# Reading an antibody interface on DnaA, one mutation at a time

The target is the DnaA N-terminal domain-containing protein, from Bacteria: MSSESSKGNNPVLWEKLLNELEDKLQLGLLDRLRRVAAYHFEGDILILEPGTDQDREYFKGKAINQTLRLFAEKVAKVEKVRID

The starting binder is an antibody Fv, heavy chain (HC) then light chain (LC), each numbered sequentially: VH: QVQLQQSDAELVKPGASVKISCKASGYDITGDDVHWVKQKPEQGLEWIGYIFISANKQKYNEKFKGKATLTADKSSSTAYMQLNSLTSEDSAVYFCKMFLLDYWGQGTTLTVSS VL: DIVMTQSQKFMSTSLGNRVSVTCKASQNVYKFFAWFQQKPGQSPKTLIYSASNRDSGVPDRFTGSGSGTDFTLTINNVQSEDLAEYFCQQQYSMPLTFGGGTKLEIK

The two are predicted to dock like this:
Amino acid sequence: MSSESSKGNNPVLWEKLLNELEDKLQLGLLDRLRRVAAYHFEGDILILEPGTDQDREYFKGKAINQTLRLFAEKVAKVEKVRID
Amino acid sequence: QVQLQQSDAELVKPGASVKISCKASGYDITGDDVHWVKQKPEQGLEWIGYIFISANKQKYNEKFKGKATLTADKSSSTAYMQLNSLTSEDSAVYFCKMFLLDYWGQGTTLTVSS
Amino acid sequence: DIVMTQSQKFMSTSLGNRVSVTCKASQNVYKFFAWFQQKPGQSPKTLIYSASNRDSGVPDRFTGSGSGTDFTLTINNVQSEDLAEYFCQQQYSMPLTFGGGTKLEIK
């Protein structure tokens, strides 16, 4: 399998989220999402393992986390994004 | 403390070009989208476009294609906007802005006068 | 392009009053929407992100509400430092577009 399908539990939904961001202005967020170590959709939560400690701090920013949550809610029907 | 410092005001003649700089300090500018915004006196704001410096990718408002060119220098944490073929309609204050982190430059006033 | 309309260009009020600034989007922008404040001679700054979240350091008297196409910025207990122009912006689809602005005056 490709590296994208091995990172998490739903490659189709993950790629749908990334494609939505690609069509918007969120390239910095998109770049960091593409380099996560792992992702998991668990119920109504999206769980991310960031690729670096700098990315972890970026994702924990209130505005950035809220923006990601809104896109994830729209695309994947999740209500919360947790950063591990 | 994050700060975006823009280059000084410019007074130029029609037909010229200018290059406005936006230097970041206290933050790695390459990790965000750097946006450019135009504000004419007593009027609203217009979004010009952005550059994602890390990948050297730009998106432009269609109104500004051919007018504005967005570039950057990663090593100096500086974004640039070049405005070409200037007319009086280009007289405005121009801002750089990081999108998600809400840091605005102080603005650069451009006056195009014959 | 998504048109953002602030139908009130000017508003006048007194200290301590409540005012509401409205903004309408021509299409559904969900909650991808922000309010900015611009004081005379200054750069804009974010008041509200994601329709209803106050940015860091913004007083509790500023609240944002709405989703979809109809958005409101409410300023309770207006203070003299609230003399400014208020802009809405949709952040859902490119090109990003701003409302025409609402200037708040204190009489």
């Amino acid at each position: 399998m490709s590296s994208e399908s091995s990172k998490g539990n739903n490659p189709v939904l993950w790629e749908k989220l990334l494609n939505e961001l690609e069509d918007k202005l969120q390239l910095g967020l998109l770049d960091r999402l593409r380099r996560v170590a792992a992702y998991h959709f668990e119920g109504d939560i999206l769980i991310l393992e960031p690729g670096t400690d700098q990315d972890r701090e970026y994702f924990k920013g209130k505005a950035i986390n809220q923006t990601l949550r809104l896109f994830a809610e729209k695309v994947a029907k999740v209500e919360k994004v947790r950063i591990d | 403390q994050v700060q975006l410092q823009q280059s000084d005001a410019e007074l130029v003649k029609p037909g010229a070009s200018v290059k406005i700089s936006c230097k970041a300090s206290g933050y790695d500018i390459t990790g965000d989208d750097v946006h450019w915004v135009k504000q004419k006196p007593e009027q609203g704001l217009e979004w010009i476009g952005y550059i994602f410096i890390s990948a050297n990718k730009q998106k432009y408002n269609e109104k500004f294609k051919g007018k504005a060119t967005l570039t950057a220098d990663k090593s100096s944490s500086t974004a640039y906007m070049q405005l070409n073929s200037l007319t009086s309609e280009d007289s405005a204050v121009y801002f750089c802005k990081m999108f998600l982190l809400d840091y605005w430059g102080q603005g650069t006033t451009l006056t195009v006068s014959s | 392009d998504i048109v953002m309309t602030q139908s009130q260009k000017f508003m006048s009020t007194s200290l301590g009053n409540r005012v509401s600034v409205t903004c309408k989007a021509s299409q559904n922008v969900y909650k991808f929407f922000a309010w900015f404040q611009q004081k005379p001679g200054q750069s804009p700054k974010t008041l509200i992100y994601s329709a209803s979240n106050r940015d860091s350091g913004v007083p509790d008297r500023f609240t944002g509400s709405g989703s979809g196409t109809d958005f409101t910025l409410t300023i309770n207990n207006v203070q003299s430092e609230d003399l400014a122009e208020y802009f809405c912006q949709q952040q859902y689809s490119m090109p990003l577009t701003f409302g025409g602005g609402t200037k708040l005056e204190i009489k």

Every binding effect here is computed, not measured: a structure prediction model builds the complex, and the call rests on how it scores the interface.

## LC p.Phe32Trp

LC p.Phe32Trp is worth a look, because it is predicted to impair binding to the target severely. LC Phe32 sits in CDR-L1, where its ring packs against target Leu70 and Phe71, a greasy patch. With Trp there, the model no longer settles on a trustworthy placement, so there are no new contacts to read. Both side chains are aromatic, so my inference is that the larger Trp is too bulky for this spot. The starting design remains the current lead.

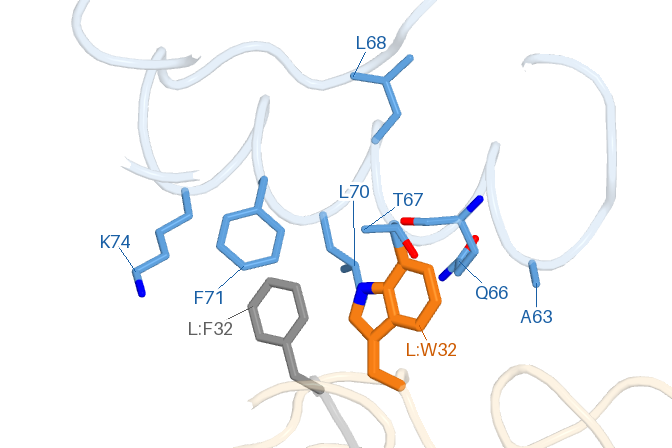
Close-up of LC p.Phe32Trp, old side chain gray and new one orange, with target residues including Leu70 and Phe71 in blue. Dashes in these pictures mark polar contacts in a single prediction; the discussion ignores those that don't recur across predictions.

## HC p.Phe99Trp

With HC p.Phe99Trp in place, the target is expected to be engaged far worse than by the current lead. HC Phe99 is in CDR-H3 and lies against target Gln26, in a loop. Once it becomes Trp, the modelled complex loses its confident arrangement. Again the ring gets bigger while staying aromatic, so excess size is a reasonable suspicion, though the contacts can't confirm it. The lead doesn't change.

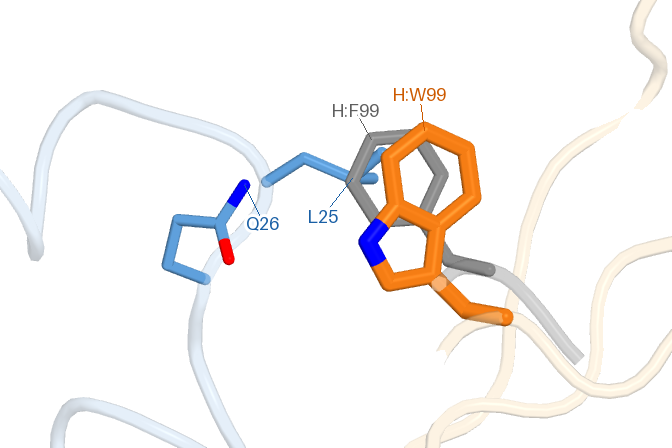
Close-up of HC p.Phe99Trp beside target Leu25 and Gln26.

## HC p.Phe52Tyr

Introduce HC p.Phe52Tyr and what you get is a predicted improvement in binding. HC Phe52, in CDR-H2, packs on target Leu27, Gly28 and Asp31. Tyr keeps all three contacts and adds a hydrogen bond to Asp31. Elsewhere, HC Asp32 now forms a salt bridge with target Arg32, and HC Lys59 hydrogen-bonds to the backbone of target Glu22. The likely reason is that Tyr keeps the ring and adds a polar hydroxyl beside an acidic residue. This variant becomes the current lead.

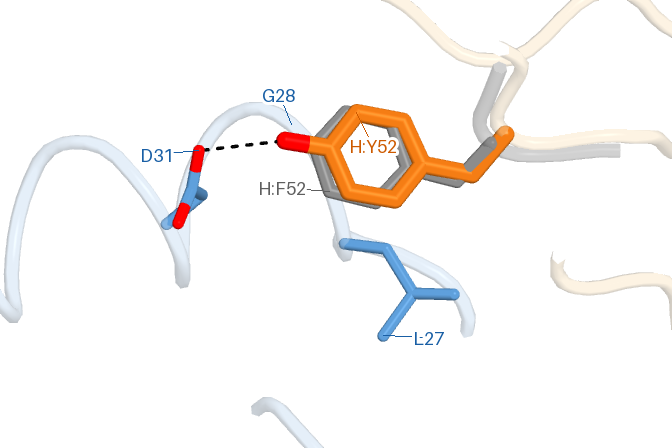
Close-up of HC p.Phe52Tyr with target Leu27, Gly28 and Asp31.

## LC p.Phe32Pro + LC p.Tyr92His

The LC p.Phe32Pro + LC p.Tyr92His variant of this binder is predicted to be a far weaker binder than the current lead. In CDR-L1, LC Phe32 covers target Leu70 and Phe71. In CDR-L3, LC Tyr92 packs on target Lys24 and Lys74 and hydrogen-bonds to Lys74. With both replaced, no reliable pose emerges. Pro offers less greasy surface than Phe, and His is smaller than Tyr, so lost packing may explain it, but the pair can't tell us which change matters more. The lead stands.

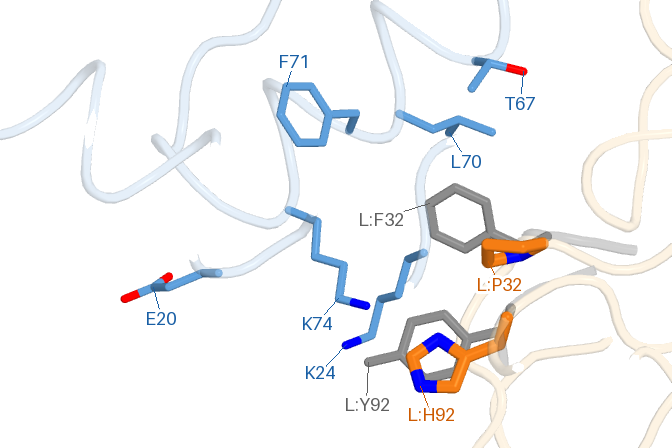
Close-up of LC p.Phe32Pro and LC p.Tyr92His, with target residues including Lys24, Leu70, Phe71 and Lys74.

## HC p.Leu100Val + LC p.Tyr92Lys

HC p.Leu100Val + LC p.Tyr92Lys is worth a look, because it is predicted to impair binding to the target by a wide margin. HC Leu100, in CDR-H3, packs on target Ile64 and Thr67; LC Tyr92 is the CDR-L3 residue we just met, sitting over two target lysines. The model can't place the double variant with confidence. One plausible problem is electrostatic: a Lys at LC 92 brings positive charge towards target Lys24 and Lys74. Val is also shorter than Leu, and the two effects aren't separated here. We keep the same lead.

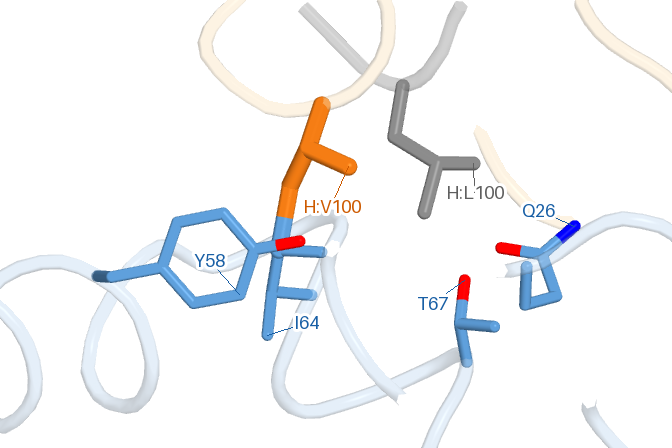
Close-up of HC p.Leu100Val near target Gln26, Tyr58, Ile64 and Thr67.

## HC p.Asp32Trp + LC p.Ser50Tyr

With HC p.Asp32Trp + LC p.Ser50Tyr in place, the target is predicted to be engaged much worse than by the current lead. HC Asp32, in CDR-H1, holds a salt bridge with target Arg32; as Trp, it packs on target Tyr58 and Ile64 instead. LC Ser50, in CDR-L2, moves from packing on target Gln66 to packing on Thr67 and Leu70, with a hydrogen bond to Thr67 as Tyr. Meanwhile, HC Lys59 loses its bond to the Glu22 backbone and HC Phe99 its packing on Gln26. So new contacts do form, but perhaps they don't repay the lost charge pairing. Which mutation does the harm stays open, and the lead is unchanged.

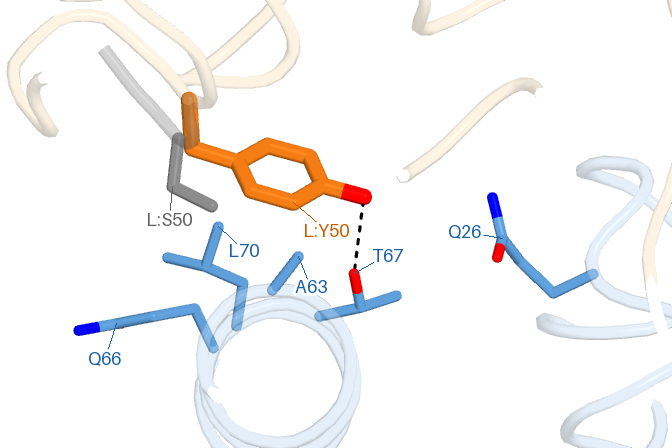
Close-up of LC p.Ser50Tyr with target residues including Gln66, Thr67 and Leu70.

## HC p.Asp32Glu + LC p.Phe32Leu

Introduce HC p.Asp32Glu + LC p.Phe32Leu and what you get is an improvement in binding, as the model sees it. HC Glu32 keeps the acid and its salt bridge with target Arg32. LC Leu32 still packs on target Leu70 and Phe71, and now reaches Thr67 too. Around target Gln26, HC Asp33 and HC Tyr50 add packing and HC His35 adds a hydrogen bond, while HC Tyr50 gives up Leu25. Both swaps preserve the chemistry, charge for charge and greasy for greasy, which probably helps. The pair shares the credit for now, and it is the new current lead.

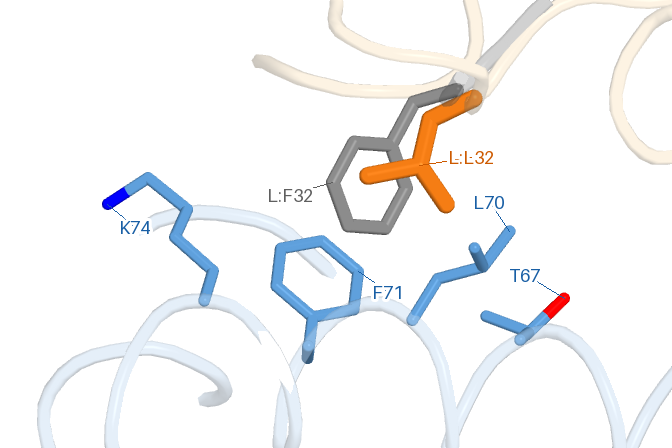
Close-up of LC p.Phe32Leu with target Thr67, Leu70, Phe71 and Lys74.

## HC p.Asp33Gly

The HC p.Asp33Gly variant of this binder is predicted to be a much weaker binder than the current lead. HC Asp33, in CDR-H1, packs on target Gln26, and its side chain hydrogen-bonds to the backbone of target Leu27 and Gly28. Gly keeps no steady contact. HC His35 and HC Tyr50 also let go of Gln26, and HC Tyr50 loses its bond to the Leu27 backbone. HC Glu32 gains packing on Tyr58, and HC Lys59 on Leu25. The simplest inference is that Gly has no side chain to make those bonds. The lead holds.

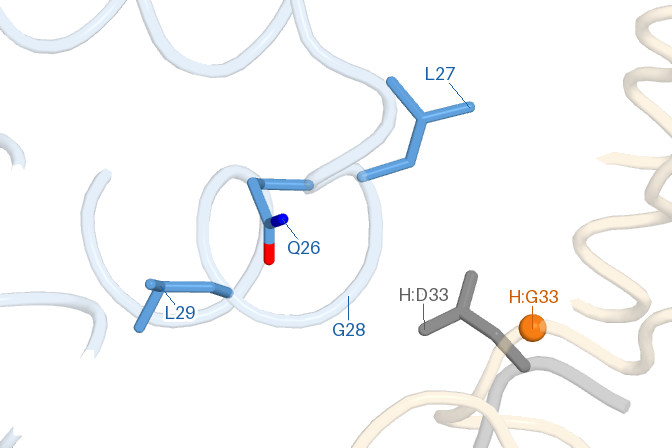
Close-up of HC p.Asp33Gly with target Gln26, Leu27, Gly28 and Leu29.

## HC p.Lys57Val

HC p.Lys57Val is worth a look, because it is predicted to impair binding to the target. HC Lys57, in CDR-H2, packs on target Leu27, and Val does the same. What disappears is the hydrogen bond from HC His35 to target Gln26. That loss may contribute, but the contacts at position 57 itself don't explain the decline. We go on from the same lead.

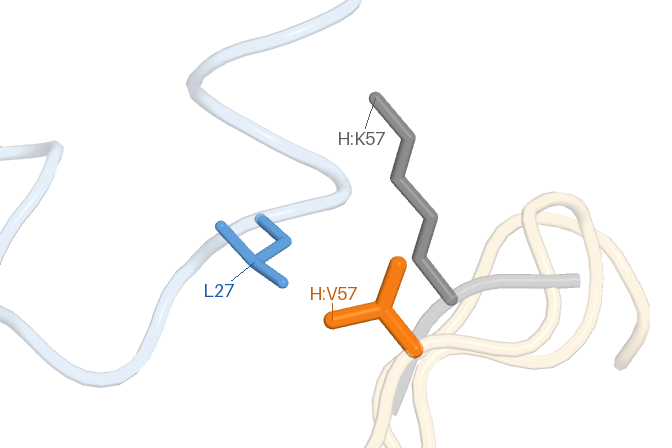
Close-up of HC p.Lys57Val against target Leu27.

## HC p.Lys57Val + HC p.Asp102Gly

With HC p.Lys57Val + HC p.Asp102Gly in place, the target is expected to be engaged worse than by the current lead. HC Val57 again packs on target Leu27. HC Asp102, in CDR-H3, has no steady target contact, either before or after becoming Gly. HC Leu100 picks up Gln26, but HC His35 and HC Tyr50 lose their contacts with it, and HC Tyr50 also loses its bond to the Leu27 backbone. Fewer polar contacts may be the cost, though Asp102's own share can't be read from this pair. The lead is retained.

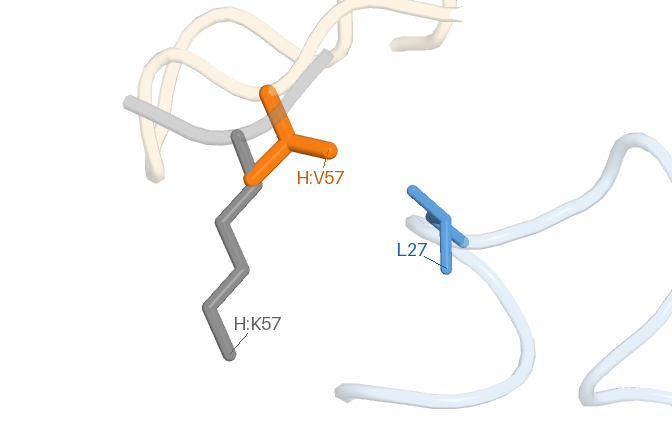
Close-up of HC p.Lys57Val, from the variant that also carries HC p.Asp102Gly, against target Leu27.

## HC p.Glu32Asp

Introduce HC p.Glu32Asp and what you get is a predicted decline in binding. This puts the original CDR-H1 residue back while LC Leu32 stays. HC Glu32 has a salt bridge with target Arg32; HC Asp32 manages only faint contact with Arg32 and Tyr58, even as HC Leu100 gains packing on Ala63. Asp carries the same charge on a shorter side chain, so reach is the likely issue. It also tells us that Glu earns part of the credit for the earlier pair. Glu stays in the lead.

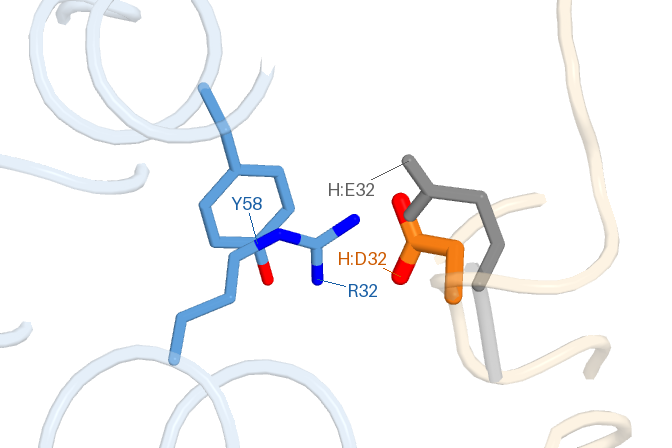
Close-up of HC p.Glu32Asp with target Arg32 and Tyr58.

## HC p.Ala55Arg + HC p.Phe99Val

The HC p.Ala55Arg + HC p.Phe99Val variant of this binder is predicted to be no different from the current lead in binding. HC Ala55, in CDR-H2, has no steady target contact; Arg forms a salt bridge with target Asp31. In CDR-H3, HC Phe99 packs on target Leu25 and Gln26, while Val only grazes Gln26. HC His35 and HC Leu100 now pack on Gln26, and LC Ser93 on Lys24. A gain in charge pairing may offset the lost ring, but the pair doesn't prove it. The lead isn't replaced.

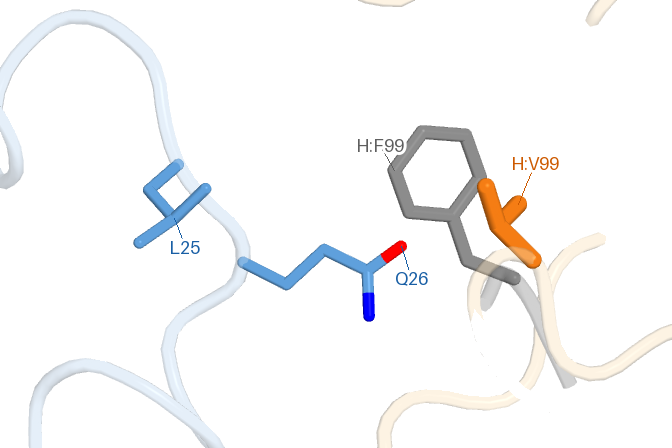
Close-up of HC p.Phe99Val with target Leu25 and Gln26.

## HC p.Tyr52Trp

HC p.Tyr52Trp is worth a look, because it is predicted to impair binding to the target badly. HC Tyr52 packs on target Leu27, Gly28 and Asp31 and hydrogen-bonds to Asp31. With Trp, the model finds no dependable pose. Phe lacks the hydroxyl too, yet was placed confidently here, so Trp's extra bulk is the likelier culprit. Tyr remains in the lead.

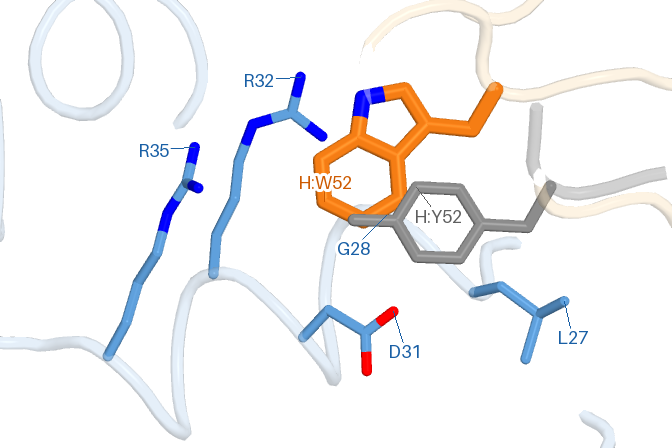
Close-up of HC p.Tyr52Trp with target residues including Leu27, Gly28 and Asp31.

## HC p.Ala55Arg + HC p.Lys57Val

With HC p.Ala55Arg + HC p.Lys57Val in place, the target is predicted to be engaged worse than by the current lead. HC Arg55 makes its salt bridge with target Asp31 but also sits near the like-charged target Arg34. HC Val57 still packs on Leu27. HC Leu100 gains Gln26, whereas HC His35 and HC Tyr50 lose it, along with HC Tyr50's bond to the Leu27 backbone. Repulsion from Arg34 could blunt the new charge pair. Neither mutation is carried forward.

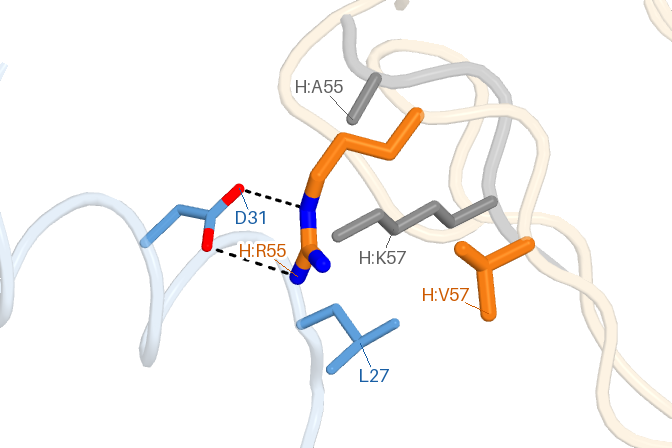
Close-up of HC p.Ala55Arg and HC p.Lys57Val with target Leu27 and Asp31.

## HC p.Gln58Ile + HC p.Phe99Val

Introduce HC p.Gln58Ile + HC p.Phe99Val and what you get is a large predicted decline in binding. HC Gln58, in CDR-H2, has no steady target contact, and Ile only brushes Leu27. HC Val99 leaves Leu25 and Gln26 for a faint touch on Ile64. The whole pose shifts: HC Glu32 loses its salt bridge with Arg32, and HC Asp33 loses its bonds to the Leu27 and Gly28 backbone. HC Lys57 pairs with Asp31, HC Tyr52 packs on Arg32 and HC Leu100 on Tyr58. Losing those polar anchors probably outweighs the gains, but the two mutations can't be separated. The lead stays put.

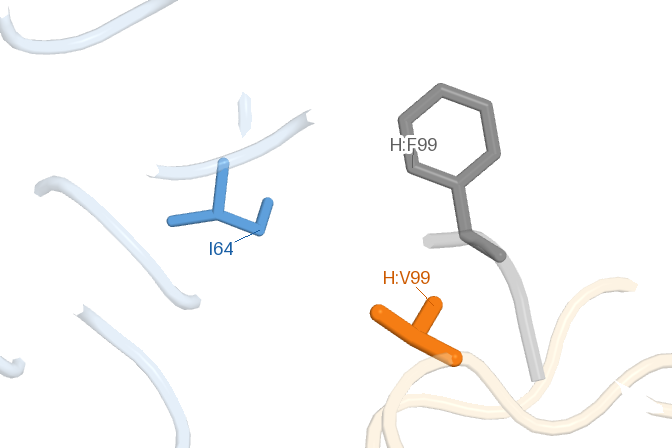
Close-up of HC p.Phe99Val near target Ile64, with the old binder laid onto the new pose.

## HC p.Asp28Ser + HC p.Ala55Arg

The HC p.Asp28Ser + HC p.Ala55Arg variant of this binder is predicted to be no different from the current lead in binding. HC residue 28, in CDR-H1, has no steady target contact as Asp or as Ser. HC Arg55 again forms a salt bridge with target Asp31. Since HC Tyr52 already bonds to Asp31, the extra pairing may simply add little. The lead is kept.

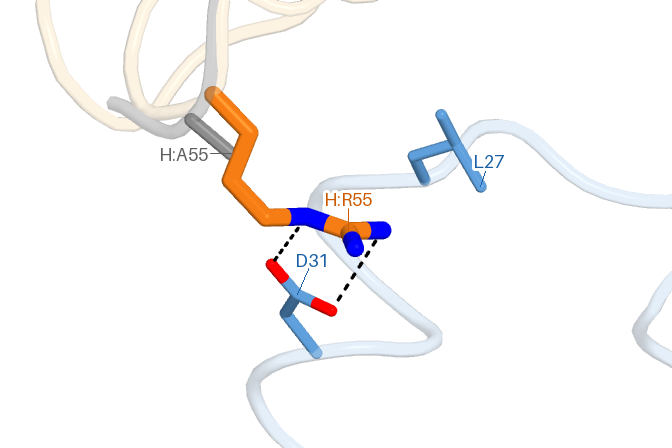
Close-up of HC p.Ala55Arg with target Leu27 and Asp31.

## Where the design ends up

The overall best carries HC p.Phe52Tyr + HC p.Asp32Glu + LC p.Phe32Leu, and is predicted to bind far better than the starting design: VH: QVQLQQSDAELVKPGASVKISCKASGYDITGEDVHWVKQKPEQGLEWIGYIYISANKQKYNEKFKGKATLTADKSSSTAYMQLNSLTSEDSAVYFCKMFLLDYWGQGTTLTVSS VL: DIVMTQSQKFMSTSLGNRVSVTCKASQNVYKLFAWFQQKPGQSPKTLIYSASNRDSGVPDRFTGSGSGTDFTLTINNVQSEDLAEYFCQQQYSMPLTFGGGTKLEIK

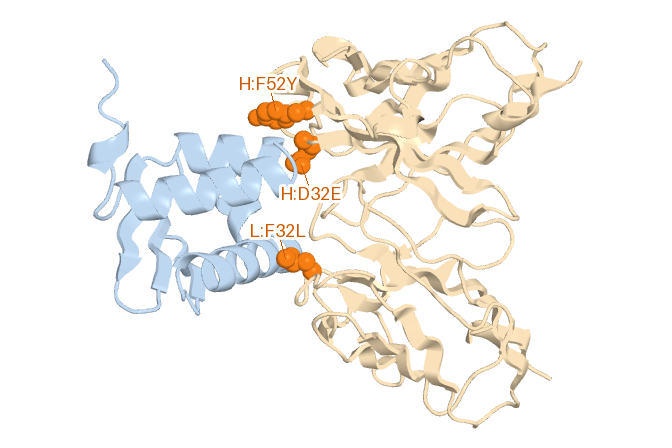
The whole final complex, target pale blue and binder pale orange, with the side chains that differ from the start as orange spheres.

## What this target wants from a binder

The predictions favor a heavy chain that brings acid and hydroxyl groups to target residues 26 to 32. At HC 32, use Glu: it pairs with target Arg32, and Asp does less well in the final setting. At HC 33, keep Asp, whose side chain holds the target backbone at Leu27 and Gly28; Gly is costly. At HC 52, use Tyr, which outdoes Phe, and avoid Trp. At HC 57, keep Lys over Val, even though the contacts don't show why.

At HC 99, avoid Trp. Val's result depends on its partner mutation, so Phe is the safer choice. HC Arg55 gains a salt bridge but no predicted benefit.

The light chain faces a greasy patch around target Leu70 and Phe71, with lysines alongside. At LC 32, Leu suits the patch, though it was only tried together with HC Glu32; Trp looks too large, and Pro failed alongside another change. At LC 92, keep Tyr near target Lys24 and Lys74, and be wary of adding positive charge there. HC Leu100 and LC Ser50 are also best left alone, but more tentatively, since each was changed only as part of a pair.